The target is a DUF4327 domain-containing protein from Gloeobacterales. Its binding site is a largely helical surface, rich in glutamate and bordered by loops, and the binder is an antibody Fv.

Target sequence: MVQAVRFSMDSLRREVRYRLESGNVLRSQPVAVLSKFYAPEEWCSLVEQLELLDIRLHDRLGELLGREEWPND

Starting design: VH: EVQLVQSGAEVKKPGASVKVSCKASGYNIEILLMHWVRQAPGQGLEWIGGILLFFDQRKYRRKFQGRVTMTADTSTSTVYMELSSLRSEDTAVYYCTRMSYLYFLPRFDYWGQGTLVTVSS VL: DVQVTQSPSSLSASVGDRVTITCRSSQSVNSSNRRTSLSWYLHKPGKAPQLLIYGISNRASGVPDRFSGSGSGTDFTLTISSLQPEDFATYYCLQWSNFSNTFGQGTKVEIK

In silico complex, binder last:
């Protein structure tokens, strides 16, 4: 199965962290800004997977990461 | 759950235009990829085109290019297909349908009930 | 333009028969680039079409096990292992290619 076929909350959070750390997005921006990193057919698939995870395109990227309760990274 | 409800039957004369509506519920229209498919009497299914609303893009089958326009009104969750310069061969049942792209496997998973458009002189 | 041809155009069969419908496309289905795909639909008069198979071989939710899809390249098959009374309908394959779609001409399955 292709790596990008399924997202979990963990894989989504990793993608968002990568884009934040690389300076490509900000925590205050909506999830919809991720569209610029995908081909149209990839984005169409991702958007439906986001709906399955109850994630709206207007949610802020920072809200997806949640609060850290343990030291990590 | 997801429902696609279309406008009622239409009778038109040759040369006129028709605008069929498709109201989506149970799903966010802004990410919905809506397509239109028709079936003329005694014929098979024929894809007309689709709207990729997020990208503000339309894709039409070549034979309909120049005669078809697809639009959306997000405030009413409604997609429209307008077909102009109608001919008798445009008599058909017109369906709206959602294309799902889940897991990179595109398919038409939900369909409207169909709208009969009759073009007669 | 992609051309999609089904065969046969029609067939007569009895309940319990194994039915095979083929679909040939002028363009290869190449899932590795995610720009092509193939699906199958059932259509009865007075009803909307119904999805049966997508991605060549995946059954849609609620579709009985007697329906299966197979194929590769340009040649694809829908099989109904044991025809039931509710299966008398017209069947269509659909090729998706880079946001464009082409239906086969249909295969009508009738009671013998």
């Amino acid at each position: 199965m292709v790596q990008a076929v399924r997202f979990s909350m963990d894989s989504l959070r990793r993608e968002v962290r990568y884009r934040l750390e690389s300076g490509n997005v900000l925590r205050s921006q909506p999830v919809a800004v991720l569209s610029k990193f995908y081909a149209p057919e990839e984005w169409c698939s991702l958007v439906e997977q986001l709906e399955l995870l109850d994630i709206r395109l207007h949610d802020r990227l920072g809200e997806l990461l949640g609060r850290e309760e343990w030291p990590n990274d | 759950e997801v429902q696609l409800v279309q406008s009622g039957a239409e009778v038109k004369k040759p040369g006129a235009s028709v605008k069929v509506s498709c109201k989506a519920s149970g799903y966010n229209i802004e990410i919905l990829l809506m397509h239109w498919v028709r079936q003329a009497p005694g014929q098979g299914l024929e894809w007309i085109g689709g709207i990729l609303l997020f990208f503000d893009q339309r894709k039409y089958r070549r034979k309909f290019q120049g005669r078809v326009t697809m639009t959306a009104d997000t405030s009413t969750s409604t997609v429209y297909m307008e077909l102009s310069s109608l001919r008798s061969e445009d008599t058909a049942v017109y369906y709206c349908t959602r294309m799902s792209y889940l897991y990179f496997l595109p398919r038409f998973d939900y369909w409207g009930q169909g709208t009969l458009v009759t073009v007669s002189s | 333009d992609v051309q999609v041809t089904q065969s046969p155009s029609s067939l007569s069969a009895s309940v319990g028969d194994r039915v095979t419908i083929t679909c040939r496309s002028s363009q290869s289905v190449n899932s590795s680039n995610r720009r092509t795909s193939l699906s199958w639909y059932l259509h009865k008069p007075g009803k909307a079409p119904q999805l049966l198979i997508y991605g060549i071989s995946n059954r849609a939710s609620g579709v009985p096990d007697r329906f299966s899809g197979s194929g590769s390249g340009t040649d694809f098959t829908l099989t109904i292992s044991s025809l039931q009374p509710e299966d008398f309908a017209t069947y269509y394959c659909l090729q998706w290619s880079n946001f464009s779609n082409t239906f086969g001409q249909g295969t009508k399955v009738e009671i013998k």

Residues are numbered sequentially along each chain, not by an antibody scheme. Every structure and binding effect described here is computed rather than measured. Each design is built on and compared with the baseline, the best design so far.

## Design 1

Does the light-chain R34I substitution tend to improve or spoil binding to the target?

Prediction: It seems to do neither. The arginine forms a salt bridge with target E42 and touches V2, whereas isoleucine rests against target E41. The salt bridge apparently adds little, or the new contact makes up for it. The starting design remains the baseline.

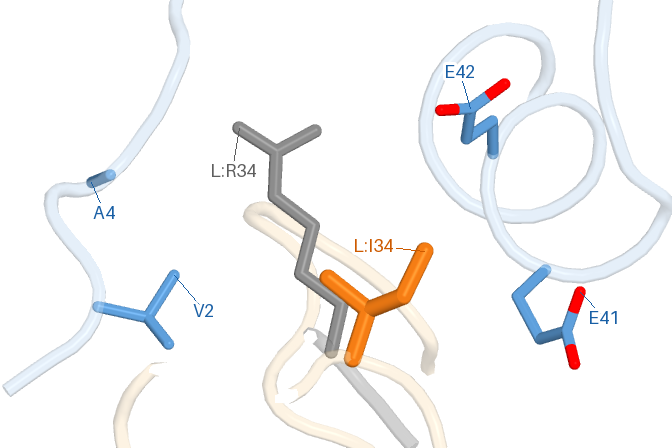
Light-chain R34I near target V2, E41 and E42, with the old side chain gray, the new one orange and target residues blue. Throughout, dashed lines are the polar contacts of just the one model drawn; the description keeps to bonds found in a majority of the models.

## Design 2

What does heavy-chain F54H/M99H/L102R do to affinity for the target?

Prediction: It lowers it sharply. In the baseline, heavy-chain F54 lies against target S35, W43 and L57, heavy-chain L102 meets target E48, Q49 and L52, and heavy-chain M99 only grazes target E48. The variant cannot be placed reliably on the target. Losing hydrophobic packing is a plausible cause, but no single substitution can be blamed.

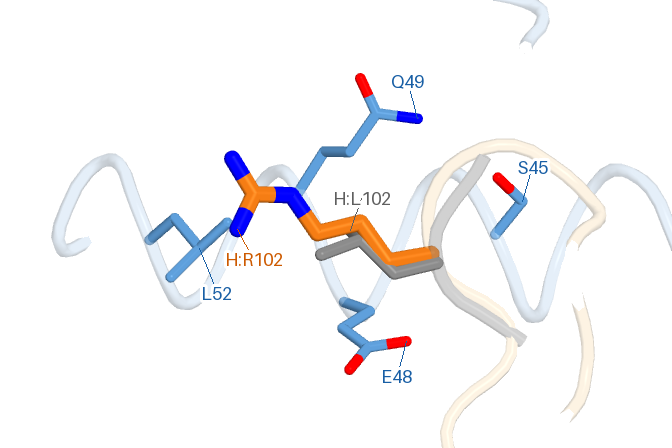
Heavy-chain L102R beside target S45, E48, Q49 and L52.

## Design 3

Does heavy-chain F104L make the antibody stick better to the target?

Prediction: Yes, it improves binding. Leucine keeps the backbone hydrogen bond to target S45 and the packing on E42 and S45, while trading V5 for A4 and E41. Elsewhere, heavy-chain F55 gains target C44 and heavy-chain Y103 loses target V5. A smaller hydrophobic side chain may fit this stretch of helix better than a ring. F104L joins the baseline.

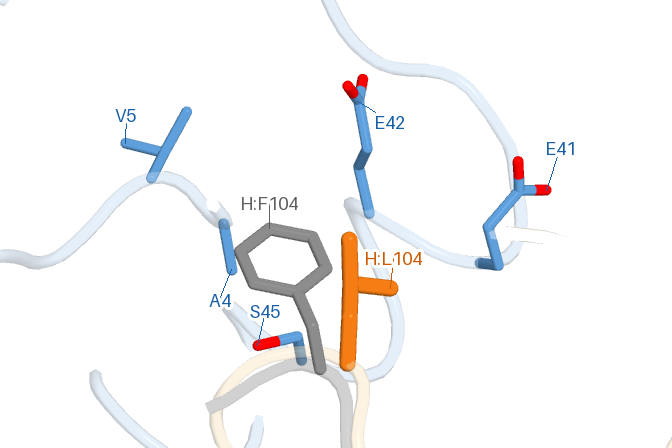
Heavy-chain F104L among target A4, V5, E41, E42 and S45.

## Design 4

How is binding affected by heavy-chain Y101V/L104N with light-chain F99Y?

Prediction: Very negatively. Valine preserves the backbone hydrogen bonds to target S45 and E48. Asparagine adds a hydrogen bond to target S45 but gives up all of leucine's packing, and the light-chain tyrosine bonds to target E41 while leaving P40. The new polar contacts seem not to repay the lost packing, though the three effects cannot be separated.

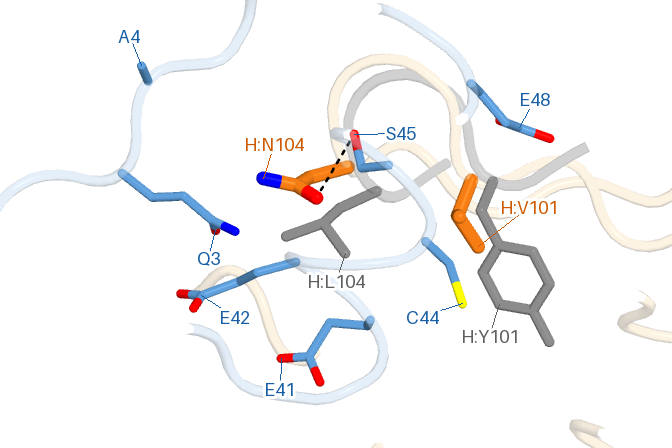
Heavy-chain Y101V/L104N with target E41, E42, C44, S45 and E48.

## Design 5

Is binding diminished in the heavy-chain Y103S variant?

Prediction: No, it is essentially undiminished. Serine loses the tyrosine's packing against target R6 and Q49 and its backbone hydrogen bond to S45. Heavy-chain L102 and L104 lose their backbone bonds too. The contacts do not explain why this is tolerated, and the baseline keeps its tyrosine.

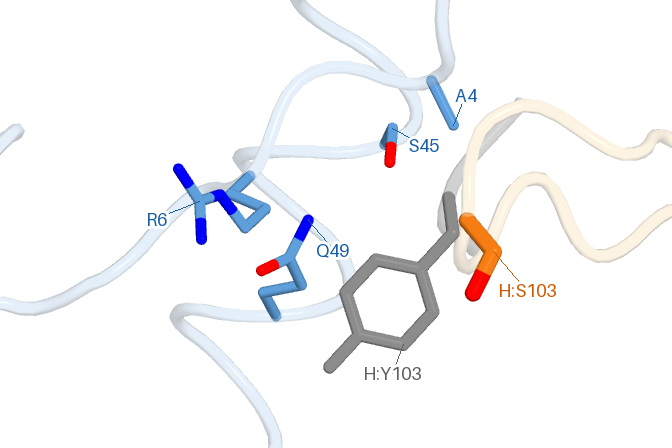
Heavy-chain Y103S near target A4, R6, S45 and Q49.

## Design 6

Does light-chain W96S bring about stronger binding than the baseline's?

Prediction: Yes, stronger binding results. Tryptophan only brushes target E41, and serine makes no lasting target contact. Meanwhile, heavy-chain Y101 gains packing on target E41 and heavy-chain L104 loses target A4. The benefit is probably indirect, with the removal of bulk letting CDR-H3 settle against the helix. W96S is carried forward.

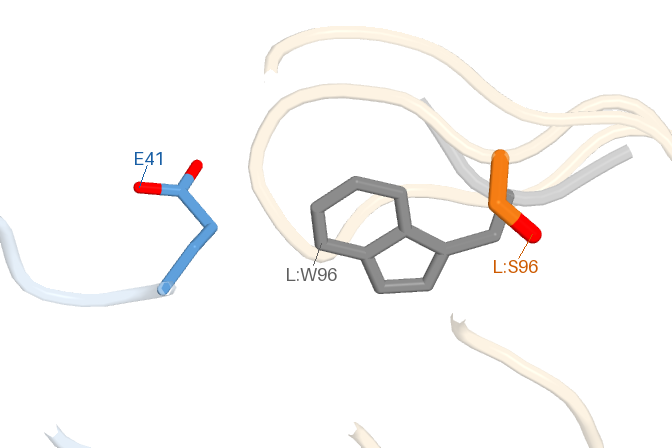
Light-chain W96S beside target E41.

## Design 7

Does the heavy-chain L104T substitution tend to improve or spoil binding?

Prediction: It tends to spoil it. Threonine retains the backbone hydrogen bond to target S45 and the contact with E41, but no longer packs against E42 or S45. Since leucine also outperforms phenylalanine, this position appears to suit a medium-sized nonpolar side chain, with threonine too short or too polar.

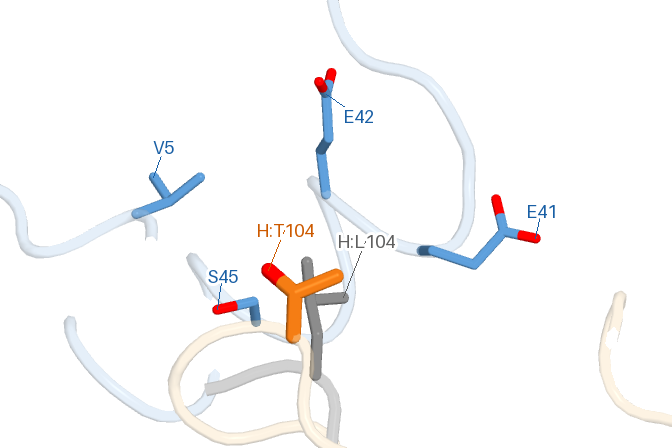
Heavy-chain L104T among target V5, E41, E42 and S45.

## Design 8

What does heavy-chain I31Y/L33P with light-chain F99W do to affinity?

Prediction: It raises it. Yet each substituted position loses contact: tyrosine holds target V47 and L57 but not E51, proline scarcely reaches C44, and tryptophan only skims E41. The gains lie elsewhere, as heavy-chain L32 comes to rest on target C44 and E48, and heavy-chain L52 on target C44. Proline may reshape CDR-H1 by restricting its backbone, but the credit belongs to the set. All three substitutions enter the baseline.

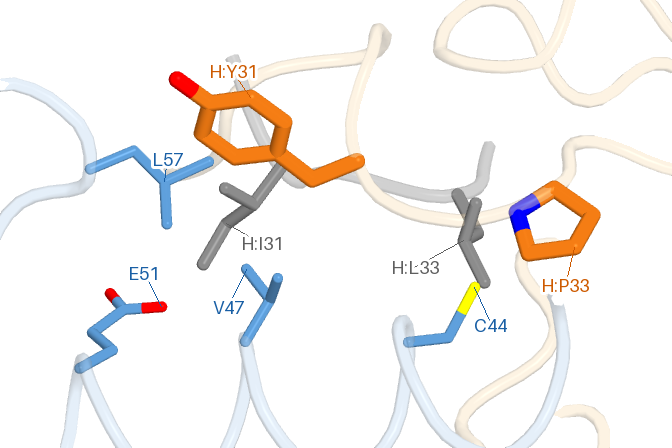
Heavy-chain I31Y/L33P with target C44, V47, E51 and L57.

## Design 9

Does heavy-chain F55H make the antibody hold the target more tightly?

Prediction: No, it makes binding worse. Both rings lie against target P40 and W43, so lost contacts do not account for the drop. Proline and tryptophan offer a largely nonpolar surface, which probably suits phenylalanine better than the smaller, more polar histidine.

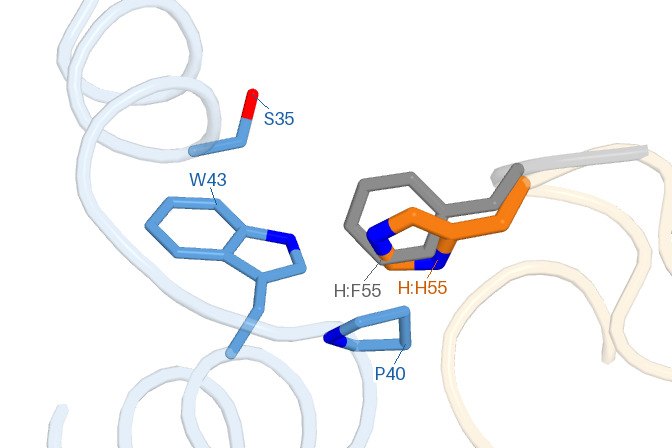
Heavy-chain F55H near target S35, P40 and W43.

## Design 10

How is binding affected by heavy-chain L32R?

Prediction: It isn't, really. Arginine forms salt bridges with target E48 and E51 but gives up leucine's contact with target C44, which heavy-chain P33 now meets. The cost of stripping water from the charged groups may cancel their attraction. Leucine stays in the baseline.

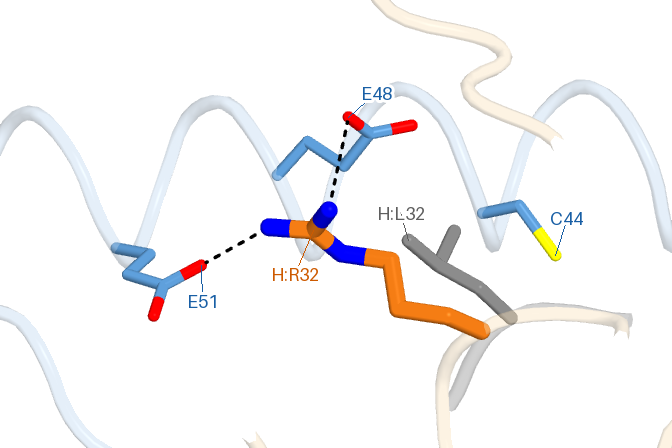
Heavy-chain L32R beside target C44, E48 and E51.

## Design 11

Is binding diminished when heavy-chain Y103N is combined with light-chain R34G/R35K?

Prediction: Yes, it is diminished. Asparagine loses the tyrosine's packing on target R6 and Q49, glycine loses target V5, and lysine fails to keep the salt bridge to target E41. A new salt bridge between heavy-chain R98 and target E48 apparently does not compensate. This design alone cannot show which loss matters.

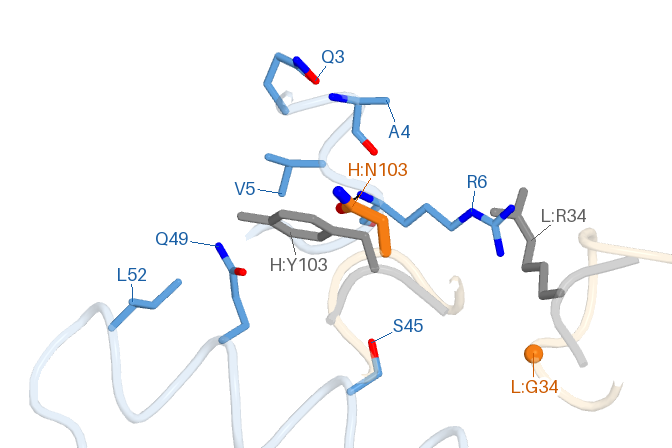
Heavy-chain Y103N and light-chain R34G with target V5, R6, S45 and Q49.

## Design 12

Does light-chain R34Q bring about stronger binding than the baseline's?

Prediction: No, binding roughly matches the baseline. Here the arginine leans on target V5, while glutamine finds no stable partner. Together with the neutral R34I result, this suggests that the position contributes little and does not need a positive charge. Arginine is retained.

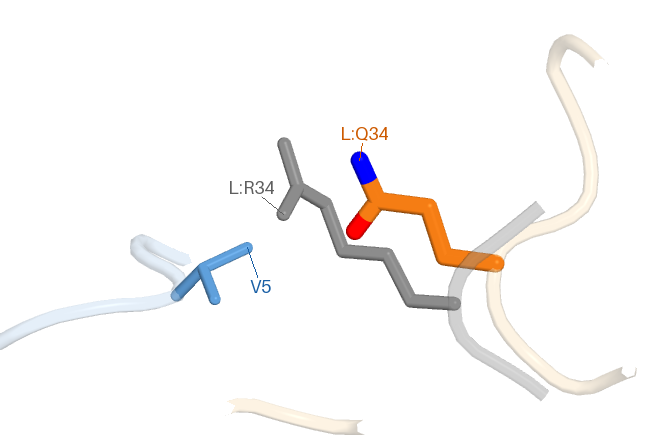
Light-chain R34Q near target V5.

## Design 13

Does the heavy-chain S100N substitution tend to help or harm binding?

Prediction: It tends to harm it. Serine hydrogen-bonds to target E48, whereas asparagine hardly touches that residue. An amide can also donate hydrogen bonds, so the likely problem is geometry: the short hydroxyl sits where the longer side chain cannot form the same bond.

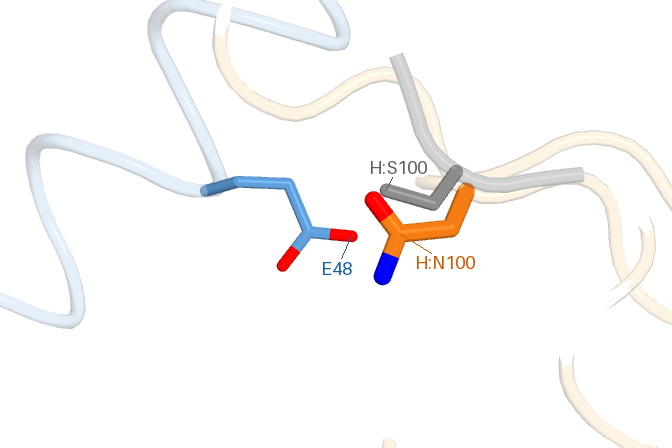
Heavy-chain S100N beside target E48.

## Design 14

What does heavy-chain F55A/Y101H/Y103E do to affinity?

Prediction: It lowers it greatly. Alanine keeps target P40 but loses W43, histidine preserves the contacts of the tyrosine it replaces, and glutamate gives up the packing on target R6 and Q49. Heavy-chain L104 also loses its backbone bond to target S45. Reduced aromatic packing and an added negative charge near an acidic helix could both contribute, in unknown shares.

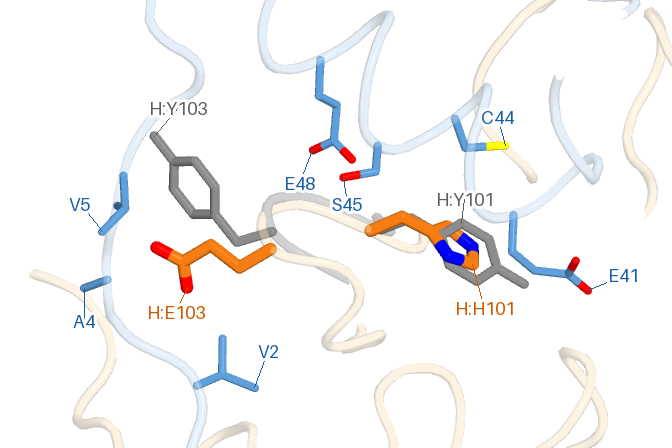
Heavy-chain Y101H/Y103E with target V5, E41, C44, S45 and E48.

## Design 15

Does heavy-chain Y103I make the antibody stick better?

Prediction: No, binding gets worse. Isoleucine makes only glancing contact with target V5 and S45, leaving R6 and Q49, and heavy-chain L102 also loses target Q49. Hydrophobicity alone does not seem to replace the tyrosine, and branching next to the backbone may disturb the loop.

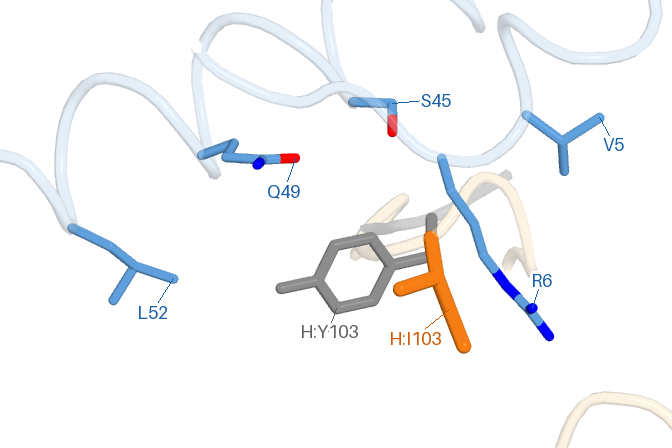
Heavy-chain Y103I among target V5, R6, S45 and Q49.

## Design 16

How is binding affected by heavy-chain Y103N on its own?

Prediction: Negatively. Asparagine lies loosely near target V5, R6, F7 and S45, without the tyrosine's packing or backbone hydrogen bond. This substitution could therefore account for the decline in design 11, although that does not prove the light-chain substitutions there harmless.

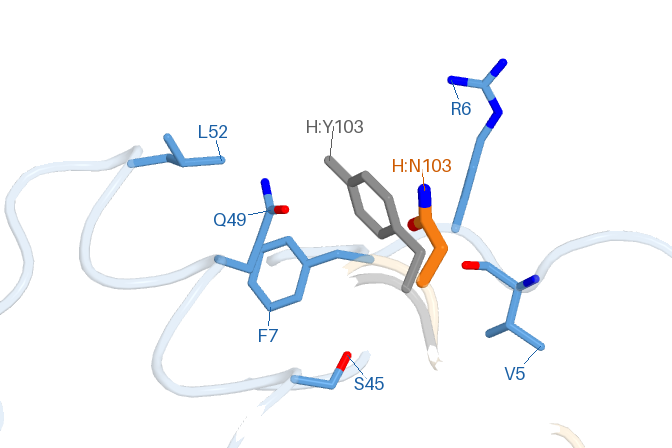
Heavy-chain Y103N near target V5, R6, F7, S45 and Q49.

## Design 17

Is binding diminished in the heavy-chain Y103L variant?

Prediction: Yes, it is. Leucine merely grazes target S45, and heavy-chain L102 again loses target Q49, so isoleucine's branching cannot be the whole explanation. Tyrosine seems to fit better than these medium-sized replacements. However, serine loses similar contacts without penalty on an earlier baseline, and either its small size or that different background might be the reason.

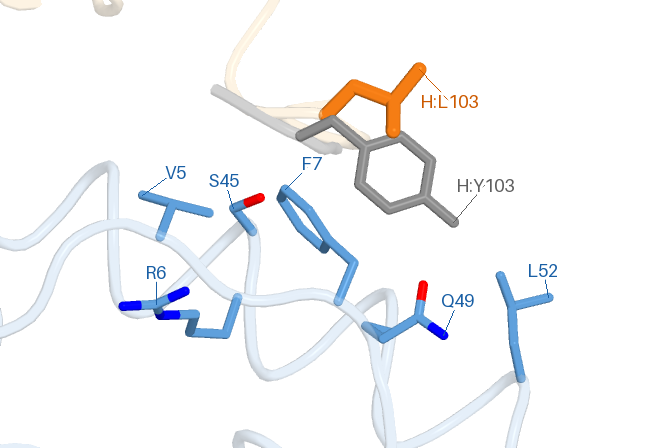
Heavy-chain Y103L with target R6, S45, Q49 and L52.

## Design 18

Does heavy-chain L102N bring about stronger binding than the baseline's?

Prediction: No, binding weakens severely. Asparagine keeps the contacts with target E48 and adds a hydrogen bond to Q49, but loses leucine's packing on target Q49 and L52. Heavy-chain Y103 and L104 also lose their backbone bonds to target S45. Leucine probably acts as a hydrophobic anchor that holds the rest of the loop in place.

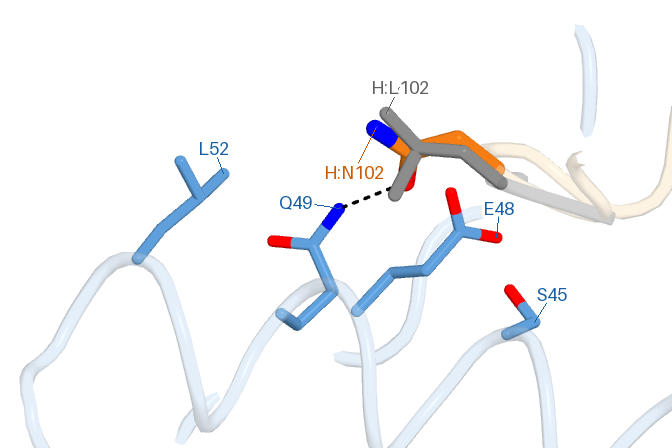
Heavy-chain L102N beside target S45, E48, Q49 and L52.

## What the predictions favor

The best design overall is design 8, which carries heavy-chain I31Y/L33P/F104L and light-chain W96S/F99W. It is predicted to bind far better than the starting design, and its interface is modelled with confidence.

Final design: VH: EVQLVQSGAEVKKPGASVKVSCKASGYNIEYLPMHWVRQAPGQGLEWIGGILLFFDQRKYRRKFQGRVTMTADTSTSTVYMELSSLRSEDTAVYYCTRMSYLYLLPRFDYWGQGTLVTVSS VL: DVQVTQSPSSLSASVGDRVTITCRSSQSVNSSNRRTSLSWYLHKPGKAPQLLIYGISNRASGVPDRFSGSGSGTDFTLTISSLQPEDFATYYCLQSSNWSNTFGQGTKVEIK

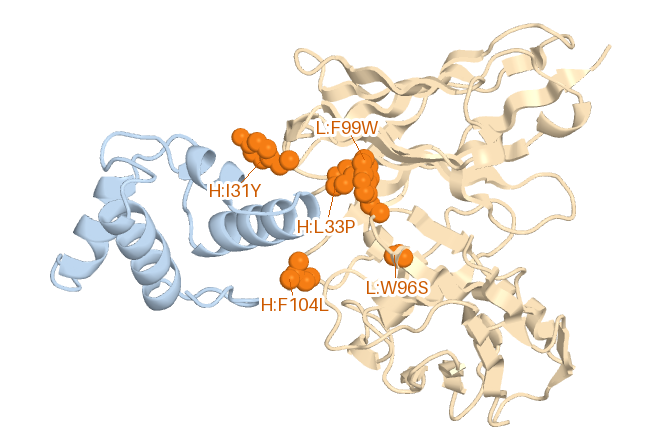
The final complex, with the target pale blue, the binder pale orange and side chains that differ from the start as orange spheres.

The predictions favor a CDR-H3 whose backbone, at heavy-chain positions 101 to 104, hydrogen-bonds to target S45 and E48. In this loop they favor serine at 100 for its bond to target E48, leucine at 102 against target Q49 and L52, and leucine at 104 against target V5, E42 and S45. Tyrosine is the safest choice at heavy-chain 103, where only serine among the tested alternatives is tolerated. Heavy-chain Y101 is central to the interface, but is never varied alone.

Around that core, the models favor nonpolar or aromatic packing: heavy-chain F54 and F55 around target W43, heavy-chain L32 and L52 on target C44, and heavy-chain Y31 on target V47 and L57. Of these, only F55 has its preference shown by a single substitution. In the light chain, serine is preferred to tryptophan at 96, position 34 is permissive, and R35 supplies a salt bridge to target E41 whose individual value is untested.

The main thing to avoid is a polar replacement at heavy-chain 55, 102 or 104. Although the site is acidic, extra salt bridges or hydrogen bonds bring no predicted gain in these designs when they come at the expense of nonpolar packing.